Scientist: The target is a bacterial ribonuclease inhibitor, with this sequence: MSDKPVIEIDGARFRTLNGFYDEIERALLGPGVRWGRNLDAFNDVLRGGFGITPAGGFVIRWRRSARSRERLGVGRGGQQLFDTLVEIIRVHGPGGEEAEDGVDLELL

The starting design is an 81-residue minibinder: EEDWLFIVSNFLWRYRKRLRKEGKRISPSEYSKEERKGIIESFKKLLKKYGKDVPPYGYSFSELITKEEVEEIIKEFEKKL

Modelled complex:
Amino acid sequence: MSDKPVIEIDGARFRTLNGFYDEIERALLGPGVRWGRNLDAFNDVLRGGFGITPAGGFVIRWRRSARSRERLGVGRGGQQLFDTLVEIIRVHGPGGEEAEDGVDLELL
Amino acid sequence: EEDWLFIVSNFLWRYRKRLRKEGKRISPSEYSKEERKGIIESFKKLLKKYGKDVPPYGYSFSELITKEEVEEIIKEFEKKL
């Protein structure tokens, strides 16, 4: 049985995109790591080799994800930020364009 | 408040993805009038802060898009508005 590292993020811990980036720093990158703090940089982090990601990918376990969808809201123009974040993660997991990165997503 | 950062980040990710995959730029006509207004307003805010790396806000967009390209996007989107 493969035990990919599990990275937990919690929708109750943030309300904004900057808060999400803080959560990623805490859960995935480790203290003191400087990074771009934009969606392109987030996409790069999911490829691995940035921060503490081991070979073979990892699982993002997003607790209270429905709360994240409510809190992150809809930008001016209708785009749901939560949906964009999920879309980015899924590029690197099953069915995605870069599935070889081995990133699994659990929305709880 | 933070809404403009969300709009810029979302647009740039899709814009750069389109360029990588299809070799062409996203057209303003792919957005509704309200979406174009939001994009224009947000990119004008980015332009005011362009080149400033202001933690913790994550304004490292200068590594993703040139100032000239920001200006081109604003101009192009304003024409369609």

Where does it sit?

Colleague: Mainly its first helix lies across the target's L39, L81 and I88, near the acidic D40, E87 and E97. All structures and binding outcomes here are computed predictions, not measurements.

Scientist: How does S9Q/E35D stack up against the start in predicted binding?

Colleague: Far behind, with no reliable placement on the target. In the starting design, S9 in the first helix rests against target L39, and E35 in the second against target G77. One side chain grows and the other shortens, but either could be responsible.

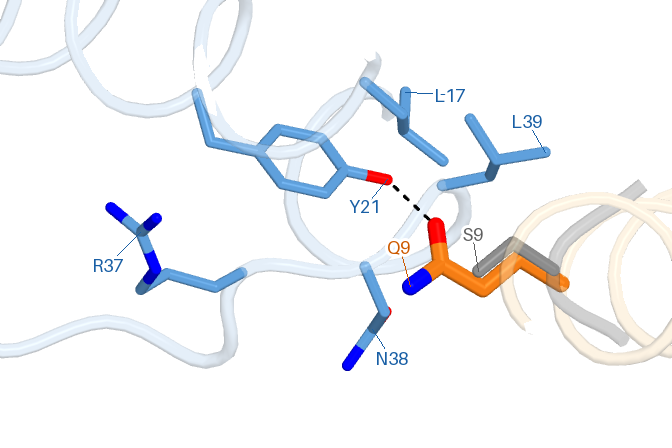
Binder mutation S9Q near target Y21, N38 and L39, with the old side chain gray, the new one orange and target residues blue. These views use one predicted model apiece and draw its polar contacts as dashes; a bond that most other predictions lack is treated as absent in the text.

Scientist: Is R14F/L64I predicted to bind worse than the start?

Colleague: Yes, much worse, and its position is uncertain. The binder's R14, in the first helix, hydrogen-bonds to target T84 and forms a salt bridge with E87; phenylalanine can do neither. Isoleucine also reshapes binder loop residue 64, which lay against target N38 and D40.

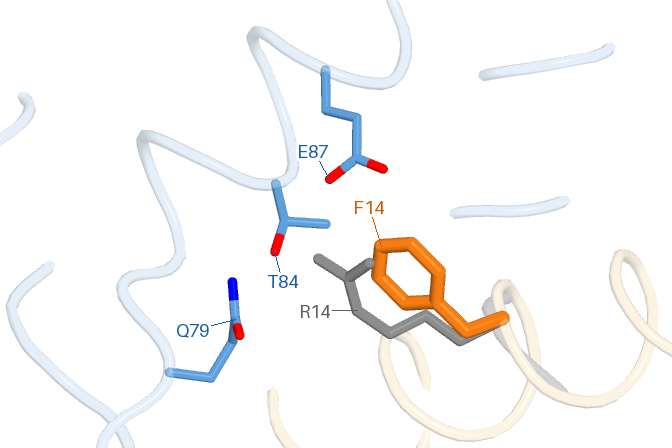
R14F, overlaid on the earlier pose, with target Q79, T84 and E87.

Scientist: What does S9Q/V54E/Y57A do to the predicted strength of the complex?

Colleague: It strengthens it, making this the best design so far. Where serine only leaned on target L39, glutamine also meets N38 and hydrogen-bonds to Y21 and the L39 backbone. Neither new loop residue, E54 or A57, keeps steady contact, and the old Y57 only grazed target N18. Glutamine's reach plausibly helps, though the earlier S9Q variant suggests that context matters.

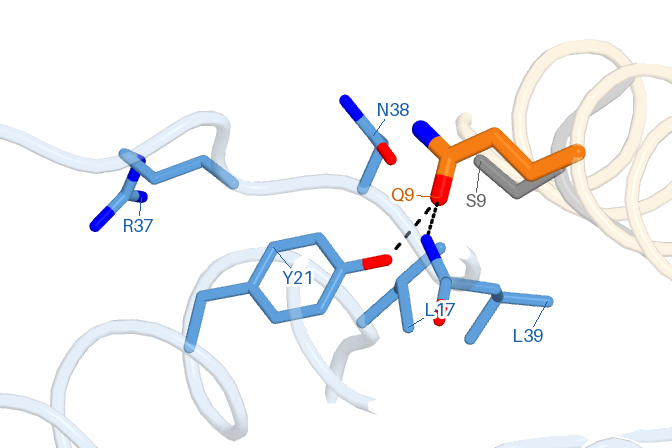
S9Q with target Y21, N38 and L39.

Scientist: True or false: adding W13N/Y59Q weakens predicted binding.

Colleague: True, drastically, and no convincing complex emerges. The binder's W13, midway along the first helix, covers target L39, D40, E87, I88 and V91, while its loop residue Y59 lies along target R34, G36 and R37. Smaller amides probably cannot replace those broad aromatic surfaces.

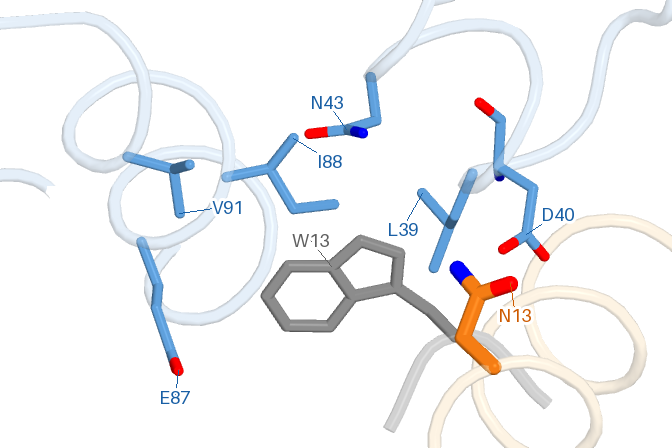
W13N, overlaid on the earlier pose, with target L39, E87, I88 and V91.

Scientist: Should W13R/E34K count as a predicted gain in binding?

Colleague: No, it is a loss. Arginine pairs with target E87 and still touches I88, but gives up tryptophan's contacts with L39, D40 and V91. In the second helix, E34K removes a salt bridge to target R76. The binder shifts and its Q9 loses the bond to target Y21, so the new charge pair apparently fails to compensate.

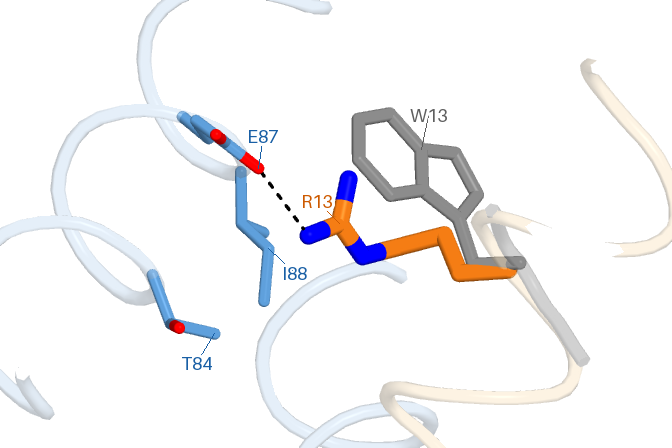
W13R, with the old binder overlaid on the new pose, beside target T84, E87 and I88.

Scientist: How does R14E/K21H compare with the best design so far?

Colleague: It is predicted to fall far behind. Histidine at binder position 21, late in the first helix, gains a hydrogen bond to target E97, which lysine only brushed. But R14E puts a negative charge beside target E87, turning attraction into repulsion, the likelier cause.

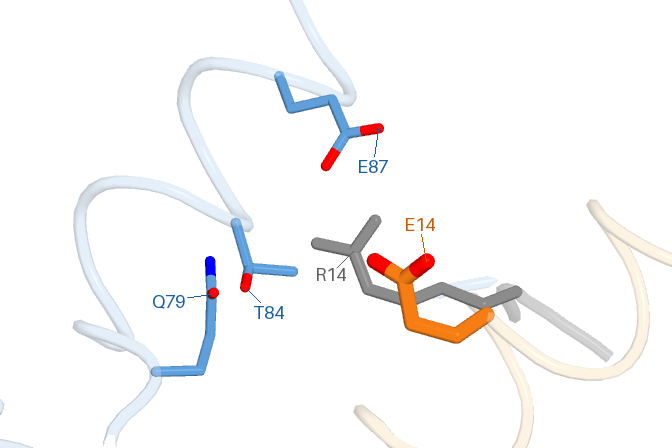
R14E with target Q79, T84 and E87.

Scientist: Is K17R/K80E expected to bind worse?

Colleague: No, better, and it becomes the best design so far. In the first helix, K17 paired with target E97 alone, whereas arginine's longer, forked side chain bridges both E87 and E97. Binder position 80, in the third helix, has no steady contact either way, so I suspect the arginine, though it isn't tested alone.

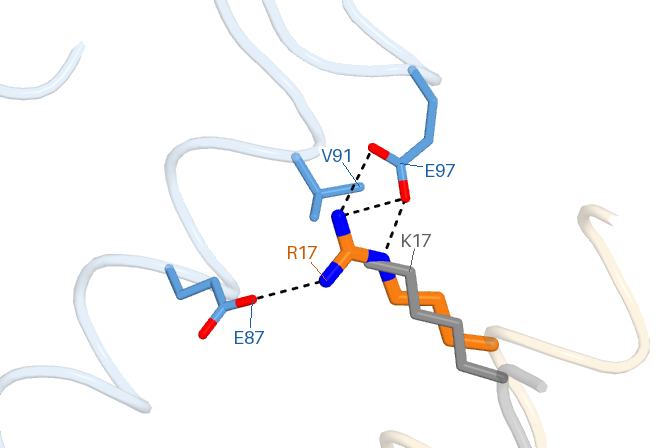
K17R with target E87, V91 and E97.

Scientist: What does F6V/E63K/L64D do to the modelled complex?

Colleague: It weakens it. The binder's F6, early in the first helix, fits against target L39, L81 and T84; the smaller valine meets L17 instead. In the loop, E63K loses a salt bridge to target R34, and L64D loses touch with target N38. Any of these could contribute.

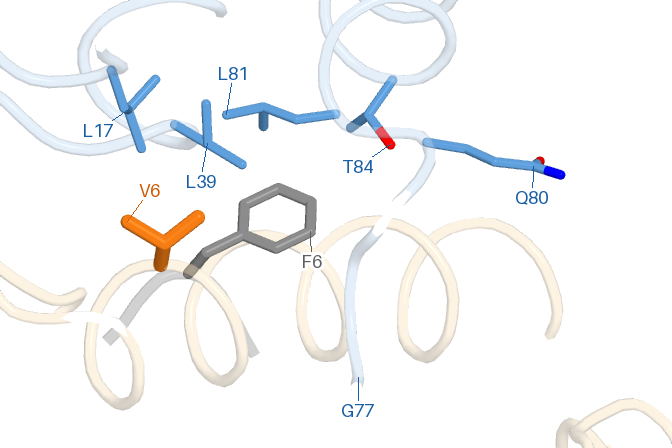
F6V with target L17, L39, L81 and T84.

Scientist: True or false: W13R/R17I/Y59D makes a weaker binder in the predictions.

Colleague: True, far weaker, with no dependable binding position. It removes the tryptophan lying against target N43, E87, I88 and V91, the arginine bridging target E87 and E97, and the tyrosine beside target G36. Losing nonpolar coverage and charge pairing together is probably too much.

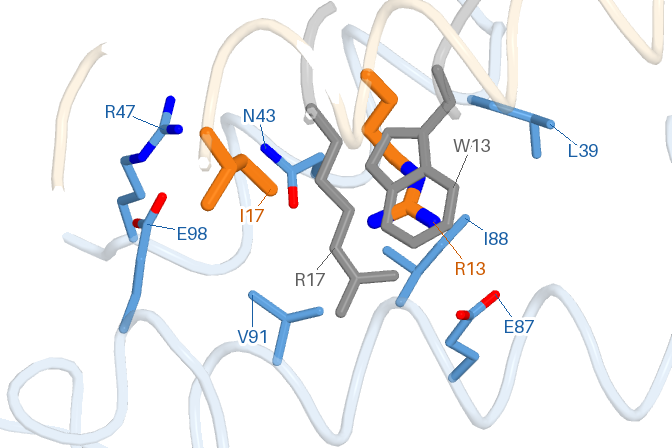
W13R and R17I with target N43, E87, I88 and V91.

Scientist: Is Q9S/A57Y a predicted gain-of-binding variant?

Colleague: No, it loses binding. Both mutations restore starting residues. Serine hydrogen-bonds to the backbone of target L39 but no longer reaches Y21 or N38. Tyrosine only skims target W35, G36 and R37, and the binder's E63 loses its salt bridge to target R34. This supports keeping Q9 and A57 together, without separating their effects.

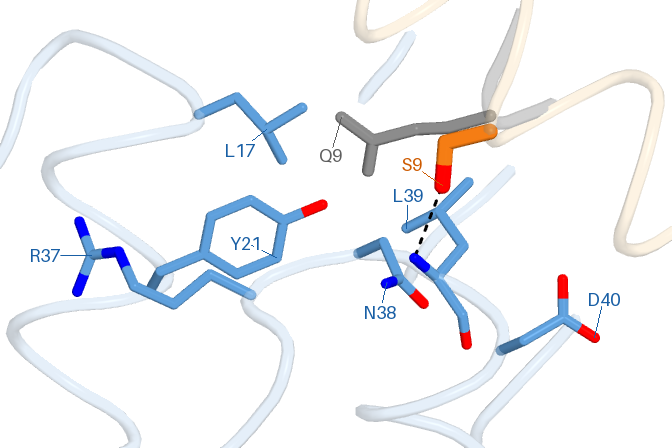
Q9S with target Y21, N38 and L39.

Scientist: Where does D3T/R16N/R17Y stand against the best design so far?

Colleague: Far behind in predicted binding. All are in the first helix. T3 settles against target G75, which aspartate only grazed. N16 hydrogen-bonds to target D40, and Y17 to E97 while touching V91, but the arginines' salt bridges to D40, E87 and E97 are gone. Neutral hydrogen bonds seem poor substitutes on this acidic surface.

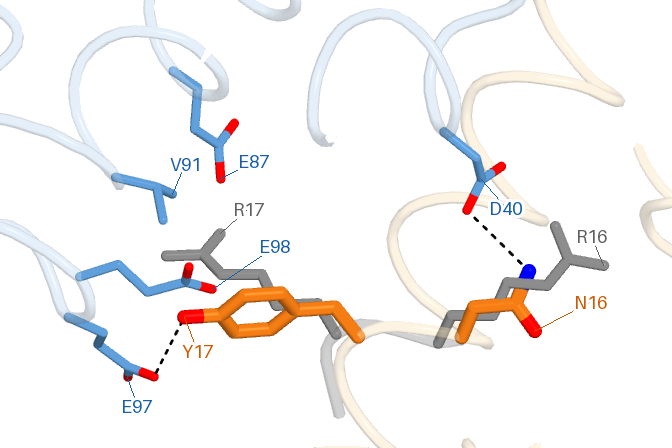
R17Y and R16N with target D40, E87, V91 and E97.

Scientist: Is E35D/L64M predicted to be worse at binding?

Colleague: No, it is better, and takes over as the best design so far. Flexible methionine rests on target N38 just as leucine did, and binder position 35 has no steady contact before or after. The binder's F6 newly meets target L17, but the contacts don't clearly explain the gain.

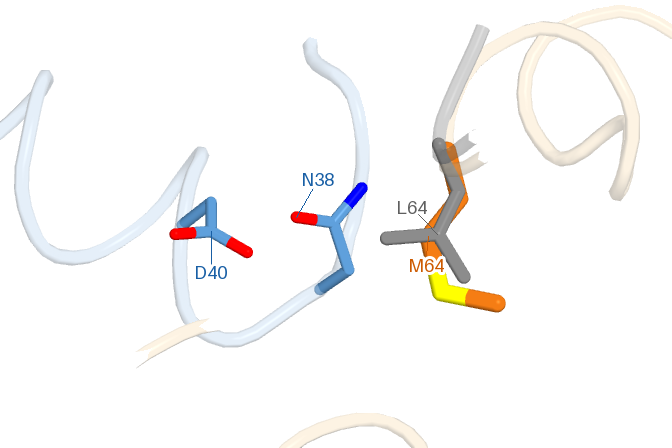
L64M with target N38 and D40.

Scientist: What does F6H/Q9L/M64L do to predicted binding strength?

Colleague: It cuts it sharply, leaving the placement unresolved. Histidine is more polar than the phenylalanine nestled among target L17, L39 and L81. Leucine at binder position 9 cannot make glutamine's hydrogen bonds to target Y21 and L39. M64L restores a residue tolerated earlier beside target N38, so the helix mutations look more suspect.

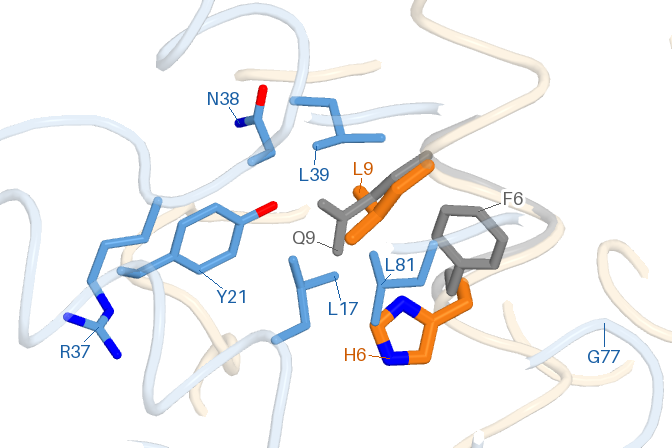
F6H and Q9L, overlaid on the earlier pose, with target L17, Y21, L39 and L81.

Scientist: True or false: R14H/R20L/E63I lowers predicted binding.

Colleague: True, by a wide margin, and no trustworthy arrangement is found. R20L, in the first helix, removes a positive charge near target R47, which might help. But the other mutations remove the partners of target E87 and R34. Histidine is shorter than arginine and mostly neutral, so probably cannot stand in.

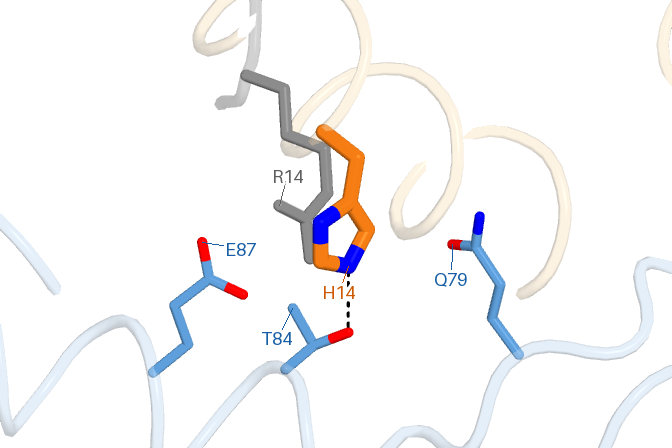
R14H with target Q79, T84 and E87.

Scientist: Should L12M/R17F be considered a predicted gain?

Colleague: No, it is a large loss, without a credible docked structure. The binder's L12, in the first helix, only brushes target D40. Phenylalanine cannot reproduce R17's salt bridges to target E87 and E97, which seems the more important change.

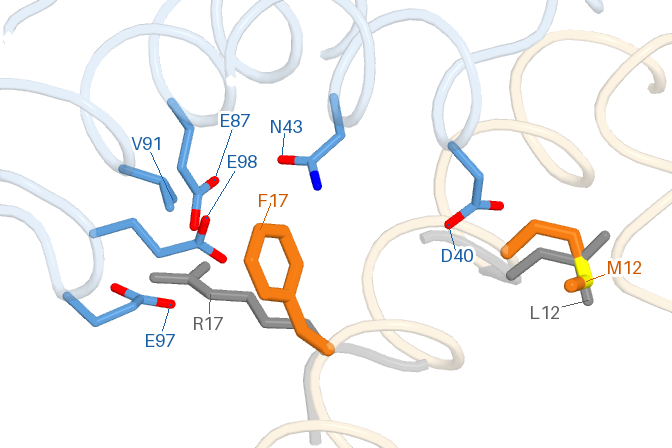
R17F and L12M, overlaid on the earlier pose, with target D40, E87 and E97.

Scientist: How does R17H/Y59F stack up against the best design so far?

Colleague: Far behind, according to the prediction. Histidine touches target V91 but bridges neither E87 nor E97. F59 keeps tyrosine's contact with target R37 and adds G36, while the binder's F6 slips off target L39 and T84. Again, the lost arginine is the likelier explanation.

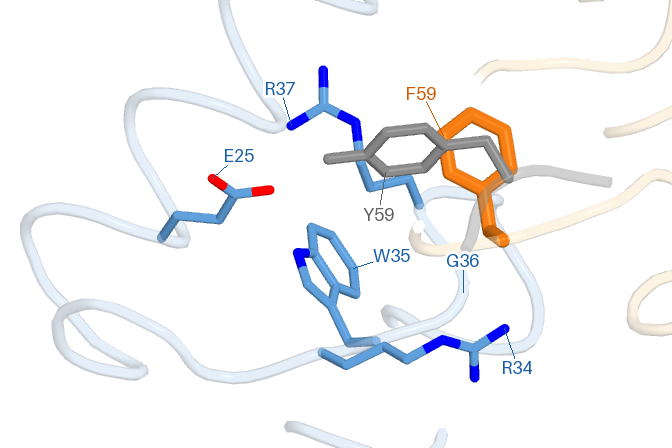
Y59F with target R34, G36 and R37.

Scientist: Which design is best overall?

Colleague: The one carrying S9Q/K17R/E35D/V54E/Y57A/L64M/K80E, predicted to bind far better than the start, with a confidently modelled interface. Its sequence is: EEDWLFIVQNFLWRYRRRLRKEGKRISPSEYSKEDRKGIIESFKKLLKKYGKDEPPAGYSFSEMITKEEVEEIIKEFEKEL

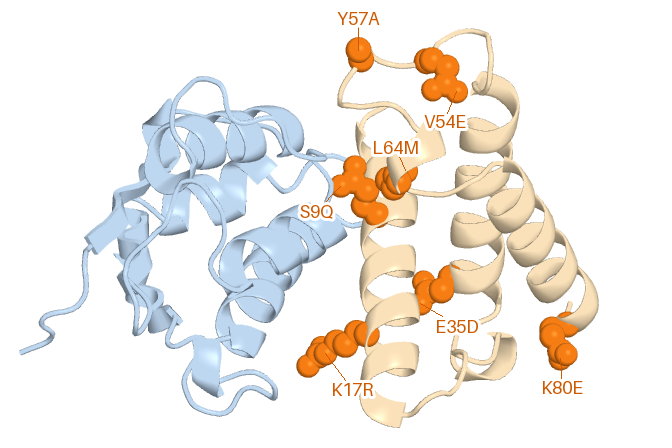
The final complex, with the target pale blue, the binder pale orange and side chains that differ from the start as orange spheres.

Scientist: So what does this target want from a binder?

Colleague: The predictions favor a helix combining aromatic bulk with positive charge. On the binder, that means phenylalanine at 6 against target L17, L39 and L81, and tryptophan at 13 against target I88 and V91. Between them, glutamine at 9 reaches target Y21 and the L39 backbone. Arginines at 14, 16 and 17 pair with target E87, D40, and both E87 and E97, respectively. From the binder's loop, Y59, E63 and M64 meet target R37, R34 and N38.

Since the mutations come in groups, individual roles remain inferences. Still, the predictions argue against smaller or more polar residues at binder positions 6 and 13, against neutralizing those arginines, and against placing an acid opposite the target's E87.